# Mutating a minibinder against YybR

The target was the putative bacterial HTH-type transcriptional regulator YybR.

Target sequence: MKDQTMYPDCTNHPCPVETTLNILSGKWKGIILYRLLGGKRRFNELKKLIPNVTRRTLTLQLRELERDKVVKRTVYAEVPPRVEYELTTIGISMSPIIRSMYDWGLNYQTEAKL

Starting binder: DEDYEDDLFAILMILVEEAGFDTDKIPDEDLDAFVKEMDEAQPSLDELRAMARAFVARVRKRRGQ

Structure prediction before any mutation:
């Protein structure tokens, strides 16, 4: 009999927890997803909401999030052209994860005076 | 305008990838210089795509590819 009091064994490889961590890898991806919870963002708007990220880094991070199907982009052919990013349905389903990260981090900062 | 230059940069990176070239192989200074030239030209998306293809062709020629 398997122990199912909490969660089943990670019989698939990679572990489902690892799958989630891979999508959120690095410093920037969690922050990007957090800002996109607020809705569709033009590239330069998103960059302004994330202090200290370079435009090359942001572009590359967004490319990886697109590859993972949690973000989609739209290039508008107006003059001058612009690009917008937003969460996909899959990306929106990560909202409880992102909010929990925020809430836990805020409480940690407040109590530890970080 | 630096705000729009960021949008142009993002679009250029997309168009270079569409042309089949690895954006990691282009130095930041080359991308930044090209973005400034494009911003002054006030391009449409079609013009930007053509400029990106020409840019990639020039990079490939310099690399012997």
């Amino acid at each position: 009999m398997k122990d199912q009091t909490m969660y089943p064994d990670c019989t698939n490889h990679p572990c489902p927890v690892e799958t989630t961590l891979n999508i959120l890898s690095g410093k920037w991806k969690g922050i990007i997803l957090y800002r996109l919870l607020g809705g569709k963002r033009r590239f330069n708007e998103l960059k302004k909401l994330i202090p200290n990220v370079t435009r090359r880094t942001l572009t590359l991070q967004l490319r990886e999030l697109e590859r993972d199907k949690v973000v989609k982009r739209t290039v508008y052919a107006e003059v001058p052209p612009r690009v917008e990013y937003e969460l996909t349905t899959i990306g929106i389903s990560m909202s409880p994860i992102i909010r929990s990260m925020y809430d836990w981090g805020l409480n940690y900062q407040t109590e530890a005076k970080l | 305008d630096e705000d729009y230059e960021d949008d142009l940069f993002a679009i250029l990176m997309i168009l270079v990838e569409e042309a089949g070239f690895d954006t990691d192989k282009i130095p930041d200074e080359d991308l930044d210089a090209f973005v400034k030239e494009m911003d002054e030209a006030q391009p449409s998306l079609d013009e930007l795509r053509a400029m990106a293809r020409a840019f990639v062709a020039r990079v490939r020629k310099r690399r012997g590819q």

All structures and binding outcomes here were predicted, not measured.

## Trial 1: E5→K/F9→A

In the binder's first helix, E5 grazed target R55, and F9 lay against target R55 and R56. The pair scored far below the starting design, which remained the incumbent. K5 still grazed R55, while A9 no longer reached R56. Removing the ring and adding positive charge near arginine could both have hurt.

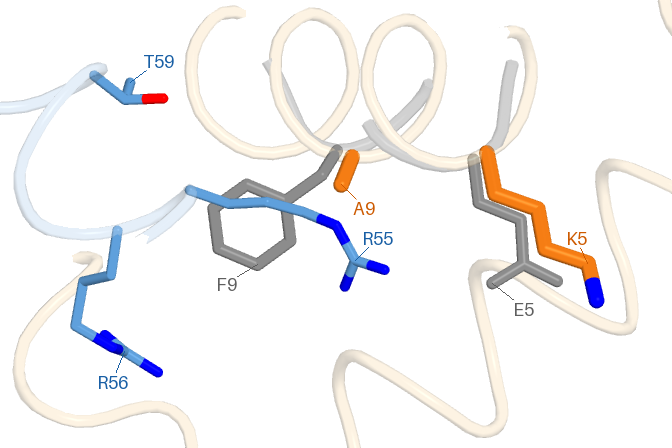
F9→A/E5→K beside target R55, R56 and T59, with old side chains gray, new ones orange and target residues blue. Throughout, dashed lines are the polar contacts of just the one model drawn; some don't hold up in repeat predictions, and the text doesn't count them.

## Trial 2: D3→V/Y4→E/D7→W/T23→W

Binder D3 and D7 formed salt bridges with target K48 and R42, respectively. Y4 rested on target P80 and P81, and loop residue T23 hydrogen-bonded to target R56 and R63. Predicted affinity was far lower. No reliable bound arrangement emerged, perhaps because both aspartates lost their charge.

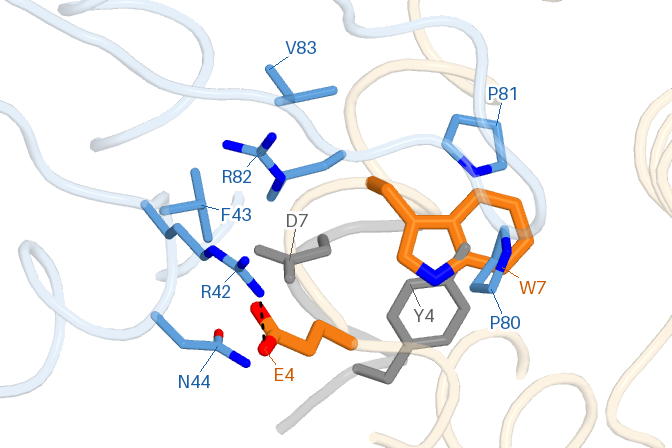
D7→W/Y4→E near target R42, N44, P80 and P81.

## Trial 3: A10→Q/D24→Y/D28→I/S44→N

Binder A10 sat against target F43, D28 paired with target R56, and loop residues D24 and S44 were peripheral. The mutations were computed to be unfavorable. Q10 reached target T59, V83 and Y85, and Y24 met target L60, but I28 could not keep the salt bridge. Binder D3 and D7 also lost hydrogen bonds to target N44, suggesting that the larger glutamine disturbed the helix's seating.

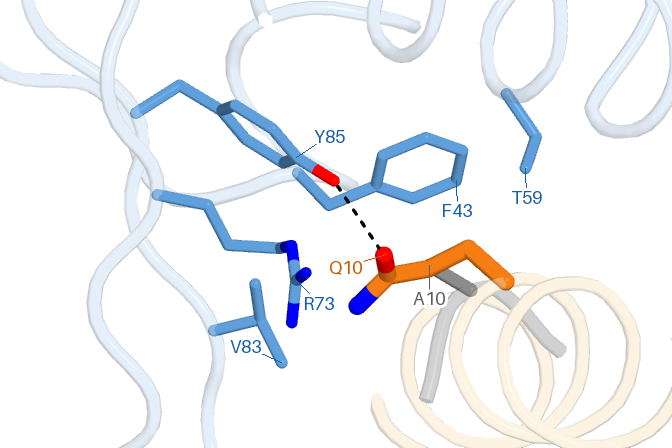
A10→Q among target F43, T59, V83 and Y85.

## Trial 4: D7→E/E18→K/L31→I/V35→Y

Binder D7 engaged target R42 and the backbone of target N44, while E18, L31 and V35 only brushed target arginines. This set was expected to reduce affinity sharply. The model could not place the binder reliably, leaving the cause unclear, although glutamate's extra length may have suited position 7 poorly.

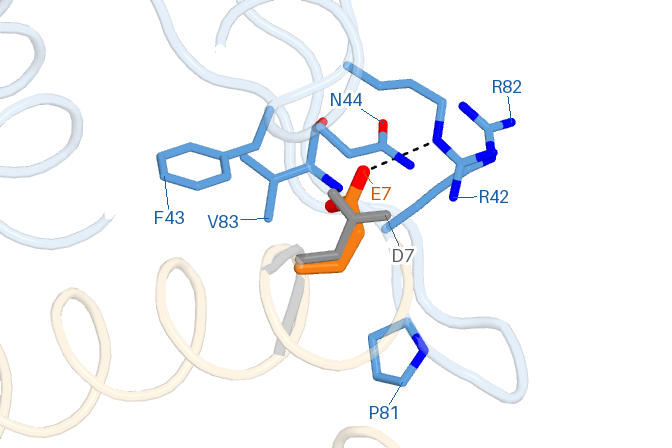
D7→E beside target R42, F43 and N44.

## Trial 5: D6→F/A10→I

Binder D6 made salt bridges with target K47 and R55, and both it and A10 touched target F43. The variant scored well below the incumbent. F6 contacted the same residues but offered no charge, I10 extended to target T59 and V83, and binder D3 lost target K48. Added hydrophobic contact apparently could not replace the charge pairing.

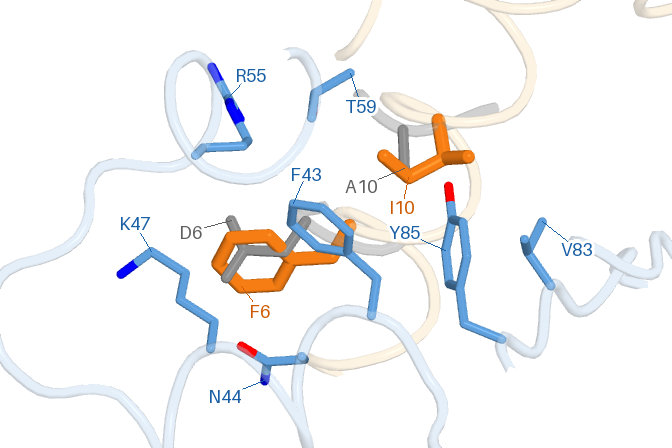
D6→F/A10→I near target F43, K47, R55 and T59.

## Trial 6: Y4→I/F9→I

Binder Y4 covered target P80 and P81, and F9 leaned on target R55 and R56. Predicted affinity was much lower, with no dependable docking. A flat ring can lie along arginine side chains in a way isoleucine cannot, which might explain a cost at position 9.

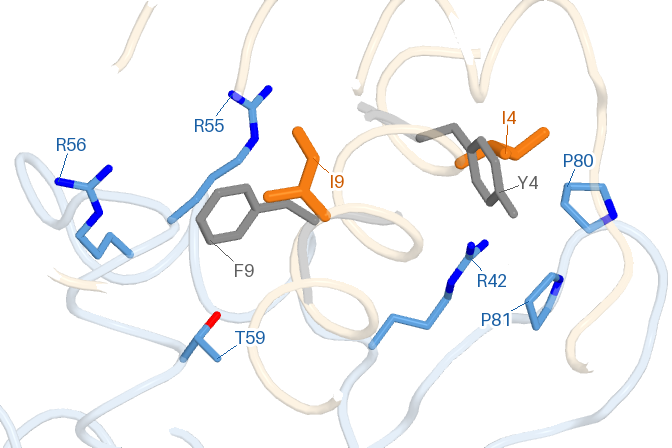
Y4→I/F9→I with target R55, R56, P80 and P81.

## Trial 7: D7→E/I11→F/L31→Q/L45→F

Binder D7 paired with target R42, and L31 skimmed target R56. I11 contacted target P81, R82 and V83, while third-helix L45 met target V75, A77 and P81. The combination was computed to be strongly unfavorable. E7 kept the salt bridge, but F11 lost R82 and V83, and F45 lost V75. The rings probably fitted this largely nonpolar patch less well than the aliphatic side chains.

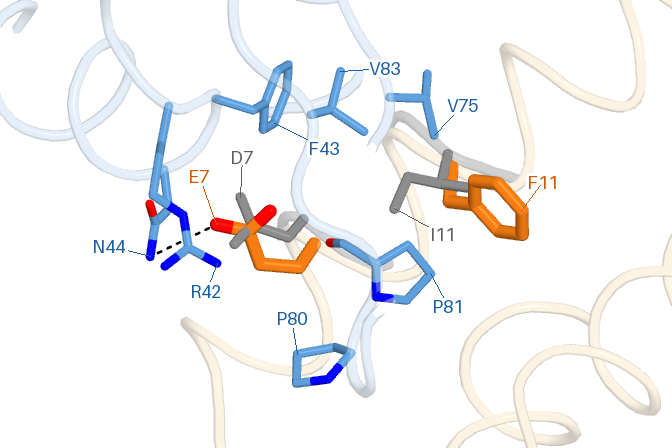
D7→E/I11→F near target R42, V75, P81 and V83.

## Trial 8: F9→V/A10→L

These binder neighbors touched different target residues: R55 and R56 for F9, and F43 for A10. Together the mutations scored far below the incumbent, and the bound structure was uncertain. Shrinking position 9 while enlarging position 10 may have spoiled the helix's fit.

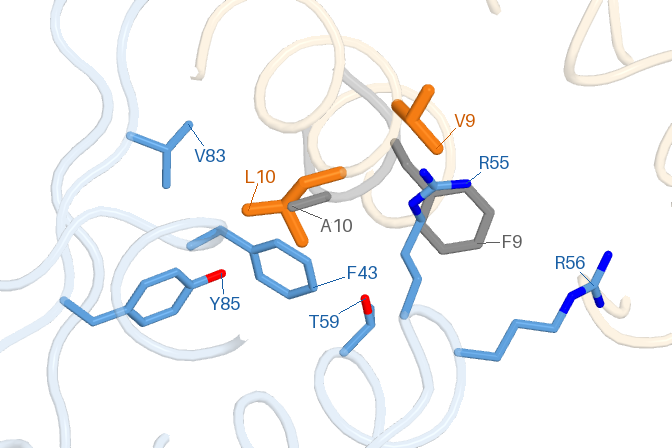
A10→L/F9→V with target F43, R55 and R56.

## Trial 9: I14→R/E17→D

Binder I14 rested against target R73, and E17 formed a salt bridge with target R63. Predicted affinity was essentially unchanged, so the starting design stayed. D17 preserved its bridge. R14 gained one with target E66 but sat near the positive R73, and these effects may have cancelled.

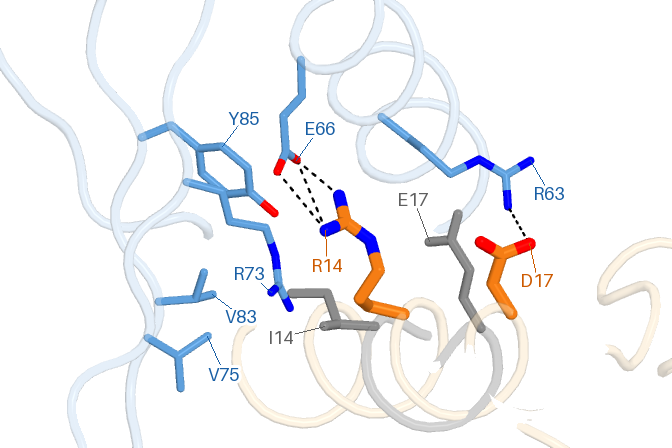
I14→R/E17→D beside target R63, E66 and R73.

## Trial 10: Y4→E/E17→A

Binder Y4 touched target P80 and P81 and hydrogen-bonded to the latter's backbone, while E17 paired with target R63. The pair was expected to enhance affinity and became the incumbent. E4 kept only P80, and A17 hardly reached R63. Elsewhere, binder E18 paired with target R73 and binder Q42 met P80. The contacts did not clearly explain the gain, though alanine may have stabilized the helix. Y4→E alone was therefore unlikely to account for trial 2.

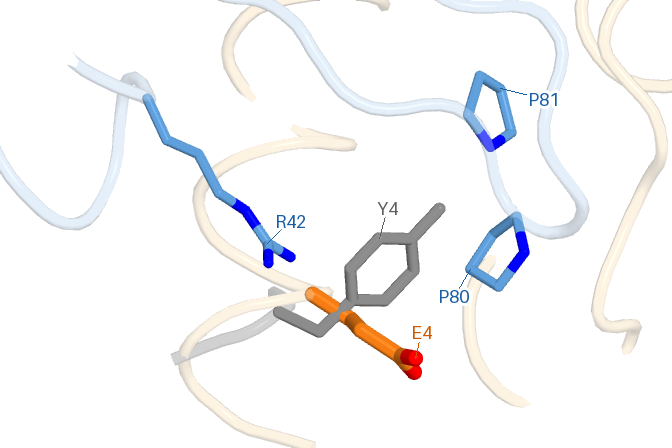
Y4→E near target R42, P80 and P81.

## Trial 11: E2→Q/F34→E/Q42→G/P43→A

Binder E2 and F34 had no lasting target contact. In a binder loop, Q42 touched target P80, and P43 skimmed the target's E78–P81 loop. This variant scored above the incumbent and replaced it. Q2, G42 and A43 made only glancing contacts and E34 no steady one, while binder E4 and E18 lost their partners. The benefit may have been indirect, perhaps through a more accommodating binder loop.

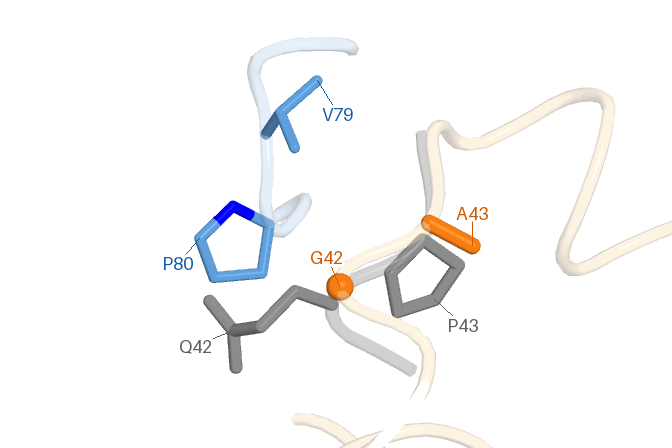
P43→A/Q42→G beside target V79 and P80.

## Trial 12: D3→Q/E5→W/A10→M/D24→W

Binder D3 paired with target K48, and A10 touched target F43, while E5 and D24 lay at the margins. The set was expected to reduce affinity greatly. M10 reached target T59, V83 and Y85, and W24 met target R56 and L60. However, Q3 lacked the K48 salt bridge, and binder D6 lost its bridges to target K47 and R55. Added bulk had plausibly displaced the acidic start of the helix.

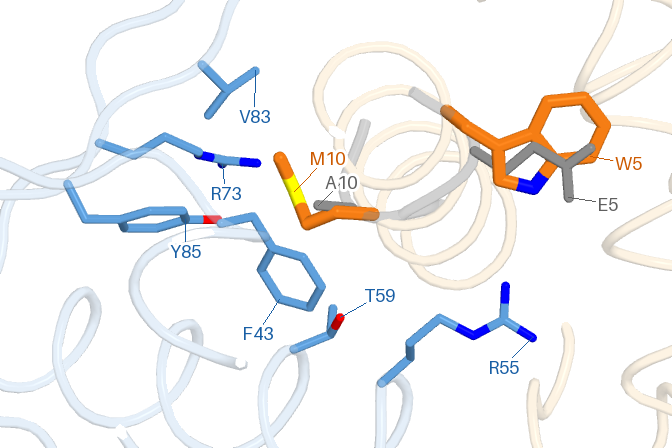
A10→M/E5→W near target F43, R55, V83 and Y85.

## Trial 13: F9→G/A10→I/D28→E/L45→F

Binder F9 and D28 both engaged target R56, A10 met target F43, and L45 lay on target V75, A77 and P81. Predicted affinity was far lower, and no trustworthy complex formed. Glycine removed the ring and may have loosened the helix, but any of the mutations could have contributed.

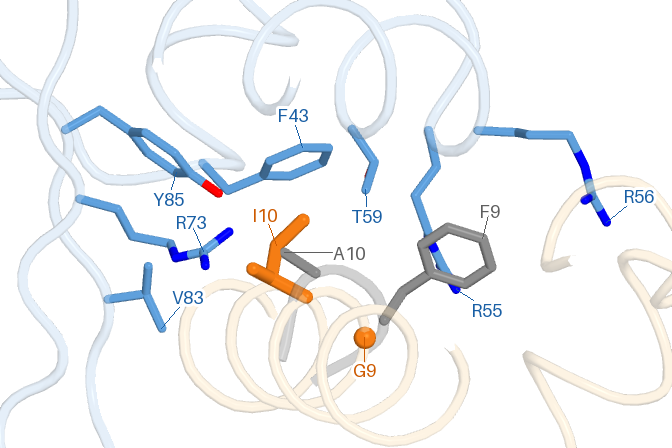
A10→I/F9→G with target F43, R55 and R56.

## Trial 14: M13→Q/D24→N/I26→L/L31→F

Binder M13 contacted target T59 and L60, I26 hydrogen-bonded through its backbone to target R56, and D24 and L31 made faint contacts. The mutations were computed to be unfavorable. L26 kept the backbone bond, and N24 and F31 stayed marginal. Q13 lost L60, suggesting that this leucine preferred a nonpolar partner.

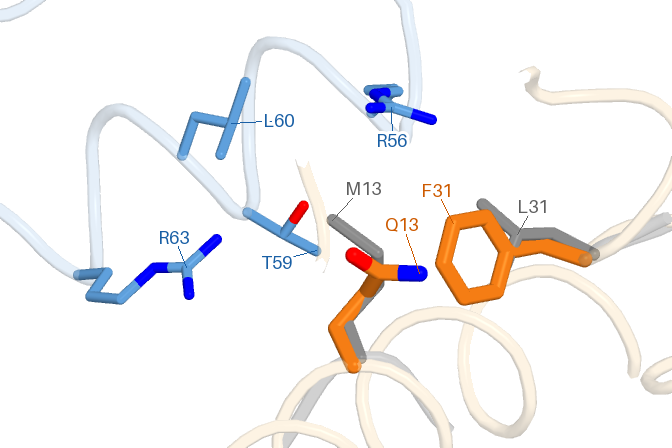
M13→Q/L31→F near target R56, T59 and L60.

## Trial 15: E5→K/A10→G/A17→G/E18→D

Binder A10 sat on target F43, E5 and A17 grazed target R55 and R63, and E18 had no steady partner. The variant scored below the incumbent. G10 scarcely touched F43, the other new residues made no lasting contact, and binder D6 lost F43 and target K47. The glycines probably weakened the helix, and alanine's methyl group may have been missed at position 10.

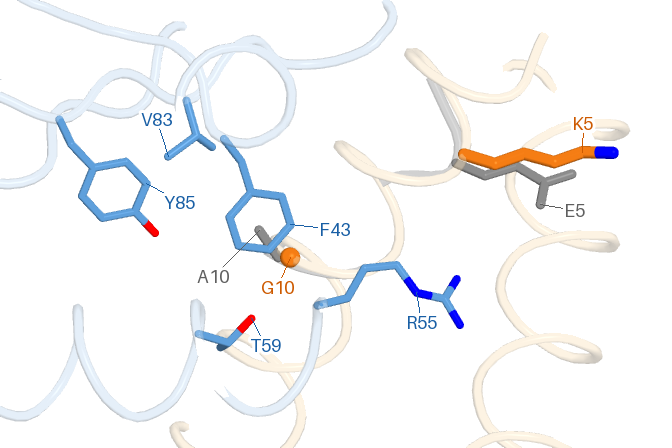
A10→G/E5→K beside target F43, R55 and T59.

## Trial 16: Q2→D/D32→N/A43→M/L48→Y

Binder D32 formed a salt bridge with target R55, L48 touched target P81, and Q2 and A43 were peripheral. The set scored about level with the incumbent, which was retained. D2 drifted out of contact and M43 stayed marginal. N32 hydrogen-bonded to R55 and Y48 still met P81, so the preserved partners may explain the tolerance.

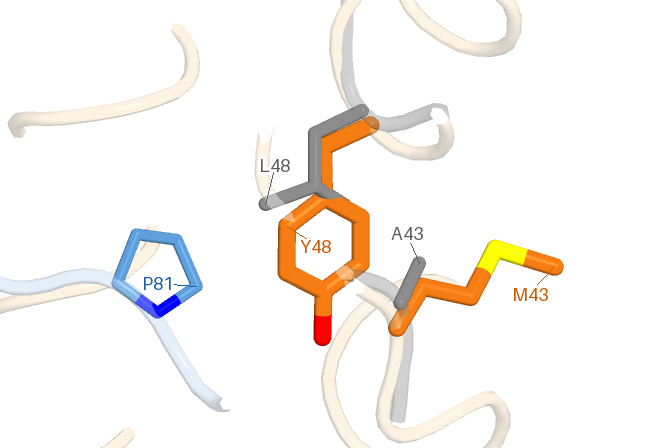
A43→M/L48→Y beside target P81.

## What the predictions favored

The best design came from trial 11. It carried E2→Q/Y4→E/E17→A/F34→E/Q42→G/P43→A and had a confidently modelled interface, with higher predicted affinity than the start.

Final binder: DQDEEDDLFAILMILVAEAGFDTDKIPDEDLDAEVKEMDEAGASLDELRAMARAFVARVRKRRGQ

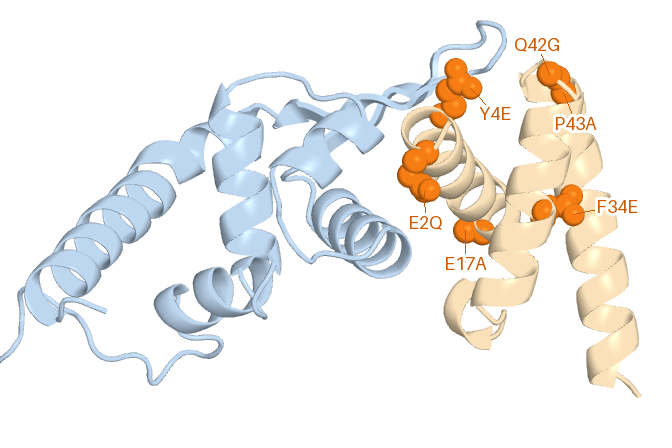
The final complex, with the target pale blue, the binder pale orange and side chains that differ from the start as orange spheres.

Mutations always came in groups, so preferences at single positions remained inferences. The predictions favored acidic residues facing this arginine- and lysine-rich surface: binder D3 with target K48, D6 with K47 and R55, D7 with R42, and D28 with R56. Binder T23 and I26 added backbone hydrogen bonds to target R56.

They also favored closely fitting nonpolar side chains: aromatic binder F9 against target R55 and R56, small A10 against F43, M13 against L60, and aliphatic I11 and L45 around P81. Binder positions 14, 32 and 48 appeared more tolerant, and the predicted gains came from positions 4 and 17 and from the periphery.

The changes to avoid, by these predictions, were neutralizing binder D3, D6, D7 or D28, removing the F9 ring, enlarging or shrinking A10, making M13 polar, and putting rings at positions 11 and 45.